# Designing a minibinder against a DinB family protein

The surface this binder covers belongs to a DinB family protein from Acidobacteriota. It is built from helices and neighboring loops, and mixes aromatic, aliphatic, polar and charged side chains. The 76-residue minibinder meets it with its third and fourth helices.

Target sequence: MKSKILAIAMAALCSTTMFGQAPPAAPQGPVEPAKAADFMLSNTEKDFIALIEAMPADKYSFAPSASLFKAPESVDFKGVRTFAQLVTHTIQANYFYWAPVLGEKPDQEKLATIGKLTEKDAIVKAAKESMEYGHKAAASITAANAFEGAGRGAASTKLISLAGGVIHIRDEYGQMVVWGRMVGVAPPASSGRPPANPANK

Starting binder: SEFIEKLKAAKSPEEVLELLEENADSPKGVYLALMLEQRRGDDGDDEVTDDDLKEAVKDFLEDNGESTDSVDSIFS

Predicted starting complex, target first:
Amino acid sequence: MKSKILAIAMAALCSTTMFGQAPPAAPQGPVEPAKAADFMLSNTEKDFIALIEAMPADKYSFAPSASLFKAPESVDFKGVRTFAQLVTHTIQANYFYWAPVLGEKPDQEKLATIGKLTEKDAIVKAAKESMEYGHKAAASITAANAFEGAGRGAASTKLISLAGGVIHIRDEYGQMVVWGRMVGVAPPASSGRPPANPANK
Amino acid sequence: SEFIEKLKAAKSPEEVLELLEENADSPKGVYLALMLEQRRGDDGDDEVTDDDLKEAVKDFLEDNGESTDSVDSIFS
């Protein structure tokens, strides 16, 4: 009994070792829409929340200005958001994109309150709450309802409105990353990446 | 509300934009501004078009349970 178990384990180990880094298995069929939506949402949520948590509280008021540049007249930062405003705007948009997925309307008083937040702890708490709302929206999507009309635009559906919020987070996240780097904060998601520009080694 | 009454009574897109500026801190003004941004995207490097503003006003009135009958005349 022990020798047969060892022989089976050794054969399994040899097979794994022989193939080493076997390629991922091909998709086996349709993925449930709620699972697919949650996968996309969770992937973006991880990077977004990690960055806003890594940004020091005293840097939440930072926005780039022309005075940071050798040739201030060659750049245009009119109307750019502070880091805090990038995050609060992202949170507001999350509710706008995801409320229609749930057949709900965004709460106008809540959105106005979020827009006035300036302090890290309150902003991070509101961001996490909006991601919980996104998970609730993602969980509501089924094969039967994924392409029901929802949200804004002639081609918007429940799935598209859910994805629209995720895409918008990524758009704002790109700005947040650069703001963070300007104040010495590398995004946690970029740990260990080689630099694209040799000057930034 | 007073904001909604003034919005329905607006006679031009310019009056709608003025109303948004006057109400930038209010829940209804914030809500309409967010609806406009959702239609234009965040980069906002183009001027607000009358079509974008028209559709944002329609969505706003619908979300607040209001008639959109006035919208065509505001943007005619």

Every structure and binding outcome here is computed by a predictive model rather than measured. Each round alters the parent sequence, meaning the best design so far, and substitutions always refer to the binder.

## Round 1: D63L

Problem: What is your verdict on D63L, in helix 4: tighter, looser or unchanged predicted binding?

Solution: Far looser. D63 forms a salt bridge with target R152, and rests against target K105 with a backbone hydrogen bond. With leucine, no reliable bound arrangement emerges, which suggests that the negative charge matters. The parent sequence stays.

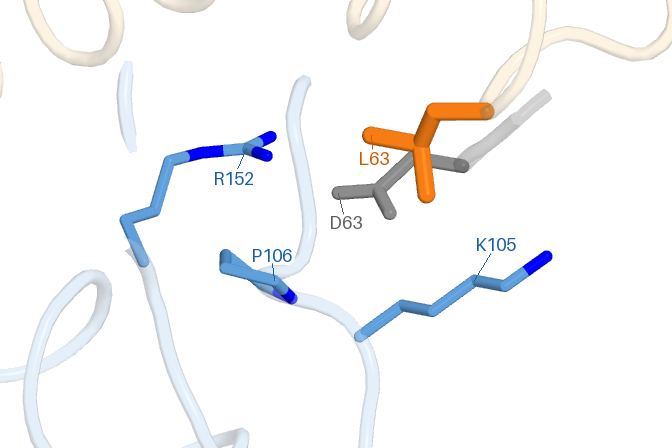
D63L beside target K105, P106 and R152, with the old side chain gray, the new one orange and target residues blue. Here and below, any dashes link polar atoms that lie close in one sampled model; the text counts only contacts that most of the models share.

## Round 2: K28A

Problem: Does K28A, in helix 3, leave predicted binding better or worse than the parent sequence's?

Solution: Neither; it looks about equal. Lysine hydrogen-bonds to target Q108, which alanine only grazes, while binder D42 gains a salt bridge with target R81. The lysine's bond seems dispensable, but alanine is not adopted.

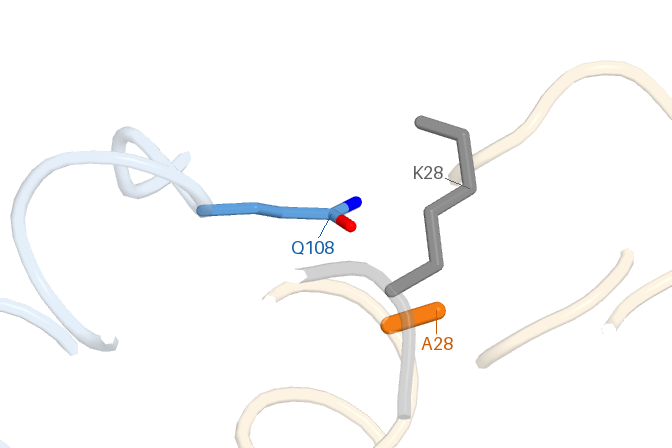
K28A beside target Q108.

## Round 3: K28R and D63W

Problem: What are K28R and D63W likely to do to binding?

Solution: They are predicted to diminish it greatly. The binder, previously touching target Q108, K105 and R152 from these positions, cannot be placed with confidence. Losing the acid at 63 is a plausible cause, though arginine may contribute. Both are dropped.

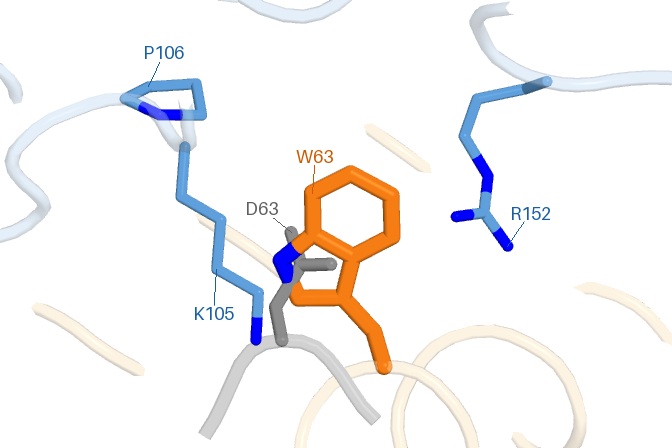
D63W beside target K105, P106 and R152.

## Round 4: Y31Q and E62G

Problem: Suppose Y31Q in helix 3 and E62G in helix 4 are present. Would we expect a poorer binder?

Solution: Yes, a much poorer one. Y31 lies against target F96, P106, Q108 and L111, whereas E62 hardly reaches target K105. The variant has no convincing pose. Glutamine offers less nonpolar surface and glycine can destabilize a helix, so either could be responsible. Neither is kept.

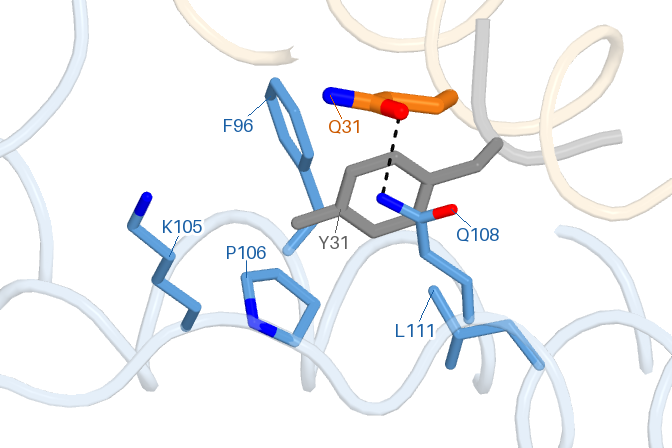
Y31Q among target F96, P106, Q108 and L111.

## Round 5: Y31F and L34V

Problem: Tighter, looser or the same: how does modelled binding come out with Y31F and L34V?

Solution: Much looser. In helix 3, L34 sits against target Q92, F96 and L111, sharing the latter two with Y31. Removing the tyrosine hydroxyl while shortening the leucine leaves no dependable complex. Valine may not reach far enough, but its effect is not isolated. The parent sequence stands.

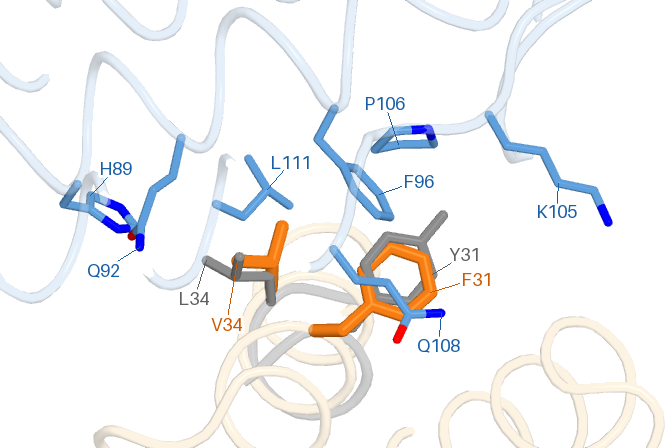
Y31F and L34V near target Q92, F96, P106 and L111.

## Round 6: Y31T and D63Y

Problem: Can you tell whether Y31T with D63Y binds better or worse than the parent sequence?

Solution: Worse, by prediction. Of the old tyrosine's partners, threonine keeps only target Q108. Y63 retains the contacts with target K105 and adds P106, but lacks the salt bridge to R152. Elsewhere, binder M35 reaches target R152, and binder D42 loses its hydrogen bond to target H168. The added packing apparently cannot repay the losses, and the pair is discarded.

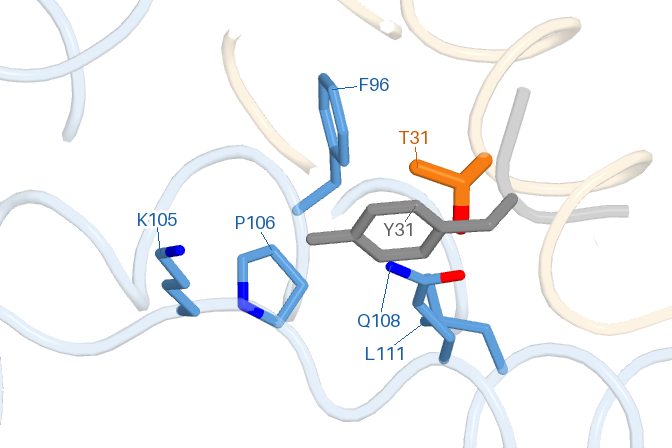
Y31T among target F96, P106, Q108 and L111.

## Round 7: D63E and N64Q

Problem: What effect on binding should we expect from D63E and N64Q, both in helix 4?

Solution: Likely little or none. E63 still meets target K105 and pairs with R152, though the backbone hydrogen bond goes. Q64 gives up the hydrogen bond to target Q108, and binder M35 gains contact with target R152. Charge seems more important than length at 63. The parent sequence is unchanged.

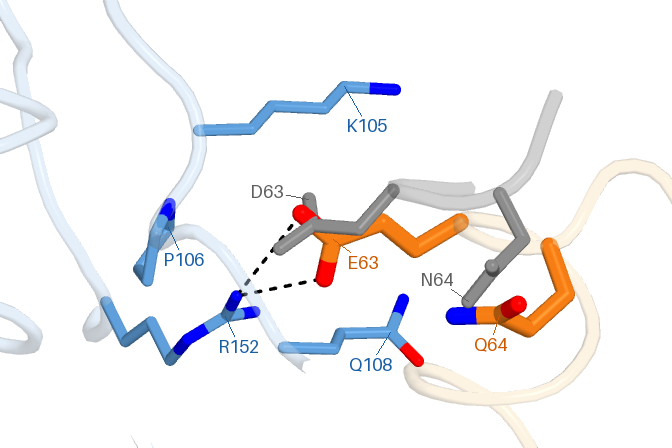
D63E and N64Q near target K105, Q108 and R152.

## Round 8: K28D

Problem: Suppose the binder carries K28D. Would its predicted binding be poorer?

Solution: No, better. Aspartate only brushes target Q108, losing lysine's hydrogen bond. Binder L34 gains target A93, and binder E37 trades its salt bridge with target R81 for a hydrogen bond to H168. Binder D42 loses its bond to target H168 but escapes the like charge of D171. Since alanine made no difference at 28, the acid itself may help, though its direct contacts do not show how. K28D joins the parent sequence.

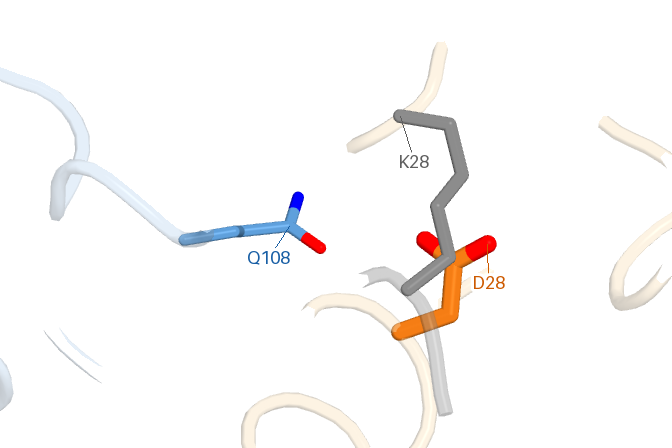
K28D beside target Q108.

## Round 9: D28L and L34V

Problem: What is your call on D28L with L34V: tighter, looser or the same?

Solution: Far looser in the model. D28 scarcely meets target Q108, while L34 nestles against target Q92, A93 and F96. The variant finds no trustworthy placement. Valine at 34 again falls under suspicion, though again it has a companion. Both are set aside.

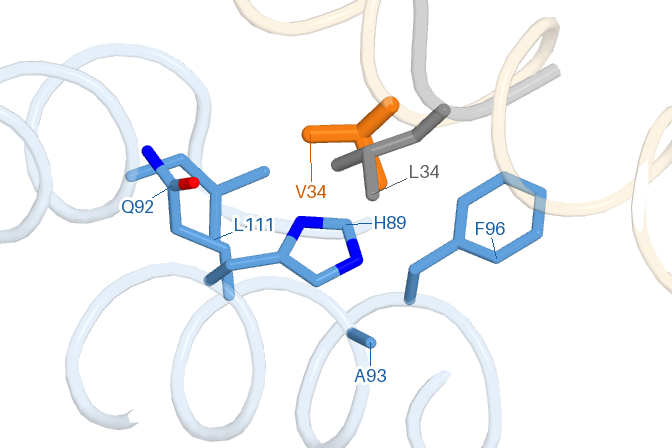
L34V near target Q92, A93 and F96.

## Round 10: Y31I and M35F

Problem: Do Y31I and M35F, both in helix 3, leave computed binding better or worse?

Solution: Better. I31 keeps target P106 and Q108 but releases F96. F35 touches target F96, as methionine did, and also R152, perhaps because an aromatic ring suits both another ring and arginine's flat, charged end. Binder D28 gains a hydrogen bond to target Q108, although binder D42 approaches the like-charged target E172. Both substitutions carry forward.

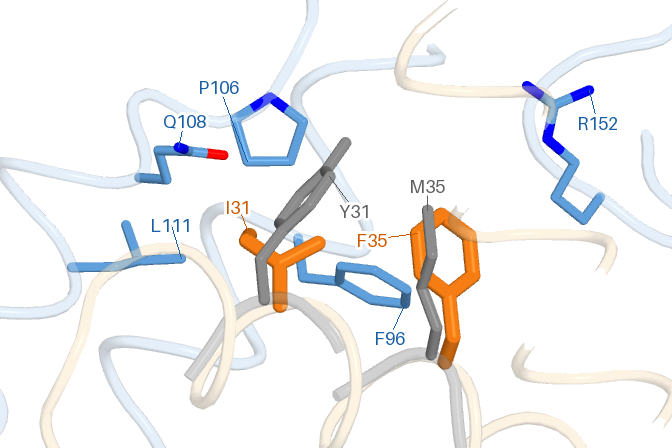
Y31I and M35F near target F96, P106, Q108 and R152.

## Round 11: L34F

Problem: What is L34F likely to do to binding?

Solution: Next to nothing, the prediction says. Phenylalanine preserves leucine's contacts with target Q92, A93 and F96 and adds H89. The site seems to accept a larger hydrophobic group without rewarding it. L34 stays.

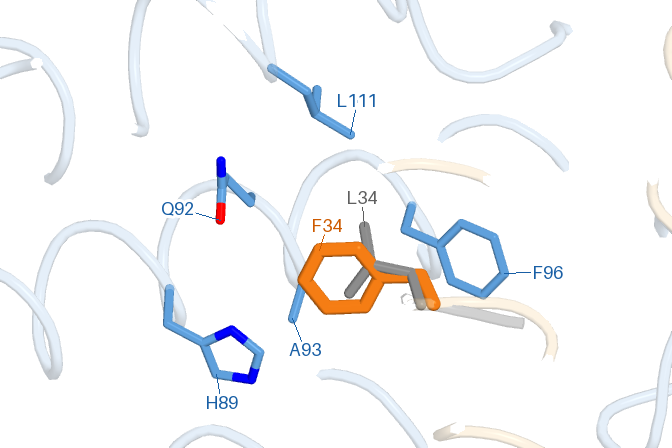
L34F among target H89, Q92, A93 and F96.

## Round 12: D42E and D43N

Problem: Imagine D42E and D43N in helix 3. Would the design be a poorer binder?

Solution: No, it is predicted to be a better one. D42 pairs with target R81 but lies near the acidic E172; E42 instead rests on target G153. Position 43 has no lasting contact before or after. Target R152 gains a hydrogen bond from binder R39 to its backbone and a salt bridge with binder E62. Reduced repulsion and a closer fit to this loop may explain the gain. Both enter the parent sequence.

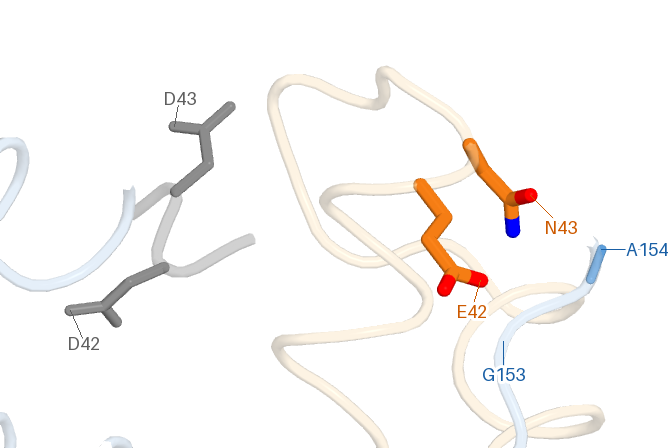
D42E and D43N near target G153 and A154, with the old binder overlaid on the new pose.

## Round 13: L34I and Q38F

Problem: How do you judge L34I with Q38F, in helix 3: tighter, looser or equal predicted binding?

Solution: Much looser. L34 and Q38 both lean on target F96, and replacing them leaves no credible docking. Isoleucine's branching near the backbone may fit poorly, or phenylalanine may crowd a site suited to glutamine. Neither is retained.

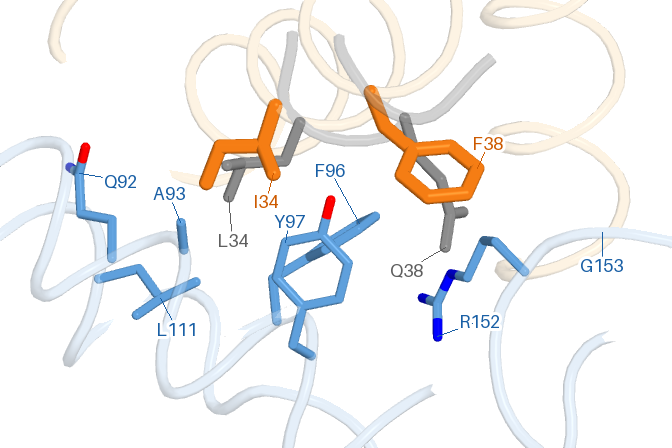
L34I and Q38F near target Q92, F96, Y97 and R152.

## Round 14: Q38L and D59E

Problem: With Q38L and, in helix 4, D59E, is binding expected to be better or worse?

Solution: Far worse. The binder shifts: position 38 moves from target F96 to Y97 and R152, and position 59 almost loses its contact with target R152. Binder D28 and R39 lose their hydrogen bonds, and binder E42 leaves target G153. Position 38 may prefer a polar side chain, though D59E could share the blame. The parent sequence holds.

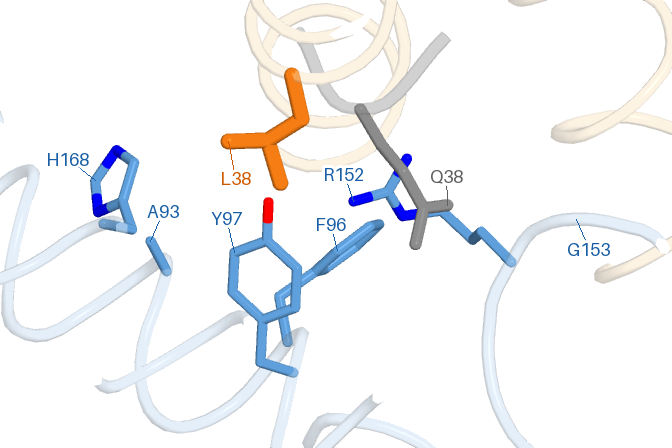
Q38L near target F96, Y97 and R152.

## Round 15: I31Y

Problem: What should restoring tyrosine through I31Y do to modelled binding?

Solution: Likely nothing much. Tyrosine adds target F96 to P106 and Q108. Binder D63 gains a salt bridge with target K105 and packing against R152, while binder D28 loses its bond to target Q108. The tie points toward M35F as the useful change in round 10, although the background now differs. I31 remains.

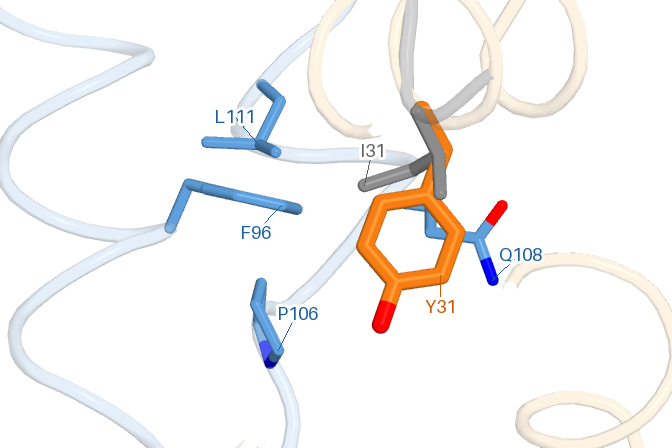
I31Y among target F96, P106, Q108 and L111.

## Round 16: G41M

Problem: Suppose helix 3 carries G41M. Would predicted binding suffer?

Solution: No, it improves. Glycine makes no persistent contact, whereas methionine reaches target H168. The new side chain probably buries more surface and may also steady the helix. G41M is kept.

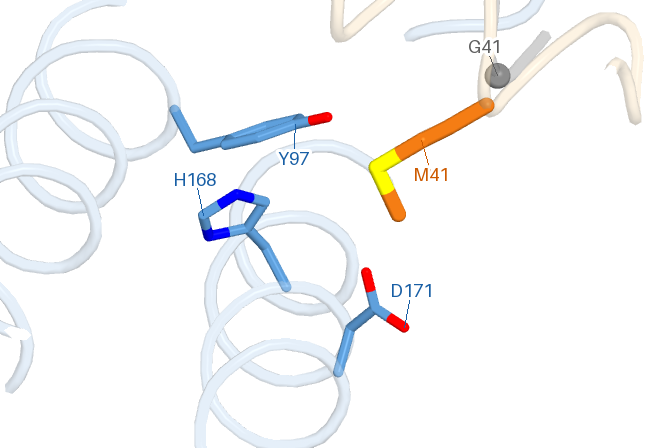
G41M near target Y97, H168 and D171.

## Round 17: P27N and E37T

Problem: What is the verdict on P27N with E37T, in helix 3: tighter, looser or the same?

Solution: Far looser, as computed. P27 fits against target Q108, E109 and A112, and binder E37 hydrogen-bonds to target H89 and H168 despite the nearby E172. The variant has no well-defined binding position. Lost proline packing or threonine's shorter reach could each explain this. Neither is adopted.

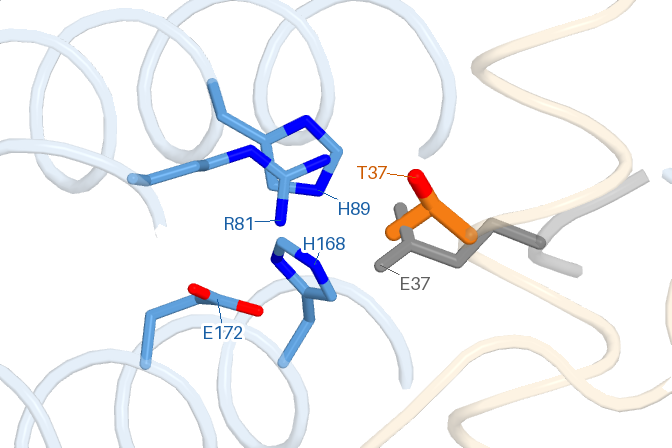
E37T near target R81, H89, H168 and E172.

## What this target wants

The best design comes from round 16 and carries K28D, Y31I, M35F, G41M, D42E and D43N. It is predicted to bind far better than the start, with a confidently modelled interface.

Final binder: SEFIEKLKAAKSPEEVLELLEENADSPDGVILALFLEQRRMENGDDEVTDDDLKEAVKDFLEDNGESTDSVDSIFS

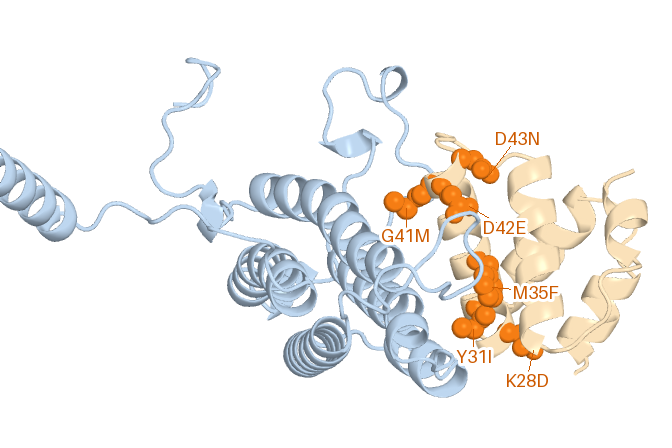
The whole final complex, with the target pale blue, the binder pale orange and side chains that differ from the start as orange spheres.

The predictions favor a hydrophobic stripe along binder helix 3: leucine or phenylalanine at 34 against target Q92, A93 and F96, phenylalanine at 35 against target F96 and R152, and methionine at 41 against target H168. Isoleucine and tyrosine serve about equally at 31, beside target P106 and Q108.

Around that stripe, they favor aspartate at 28, the E42 and N43 pair, and an acid at 63, which joins binder R39, D59 and E62 around target R152. They also support keeping binder P27 for packing, E37 for bonding to the target histidines, and Q38 beside target F96 and Y97.

The predictions argue most directly against a hydrophobic replacement for the acid at 63. On the less certain evidence of paired substitutions, they also disfavor glutamine or threonine at 31, valine or isoleucine at 34, and leucine or phenylalanine at 38.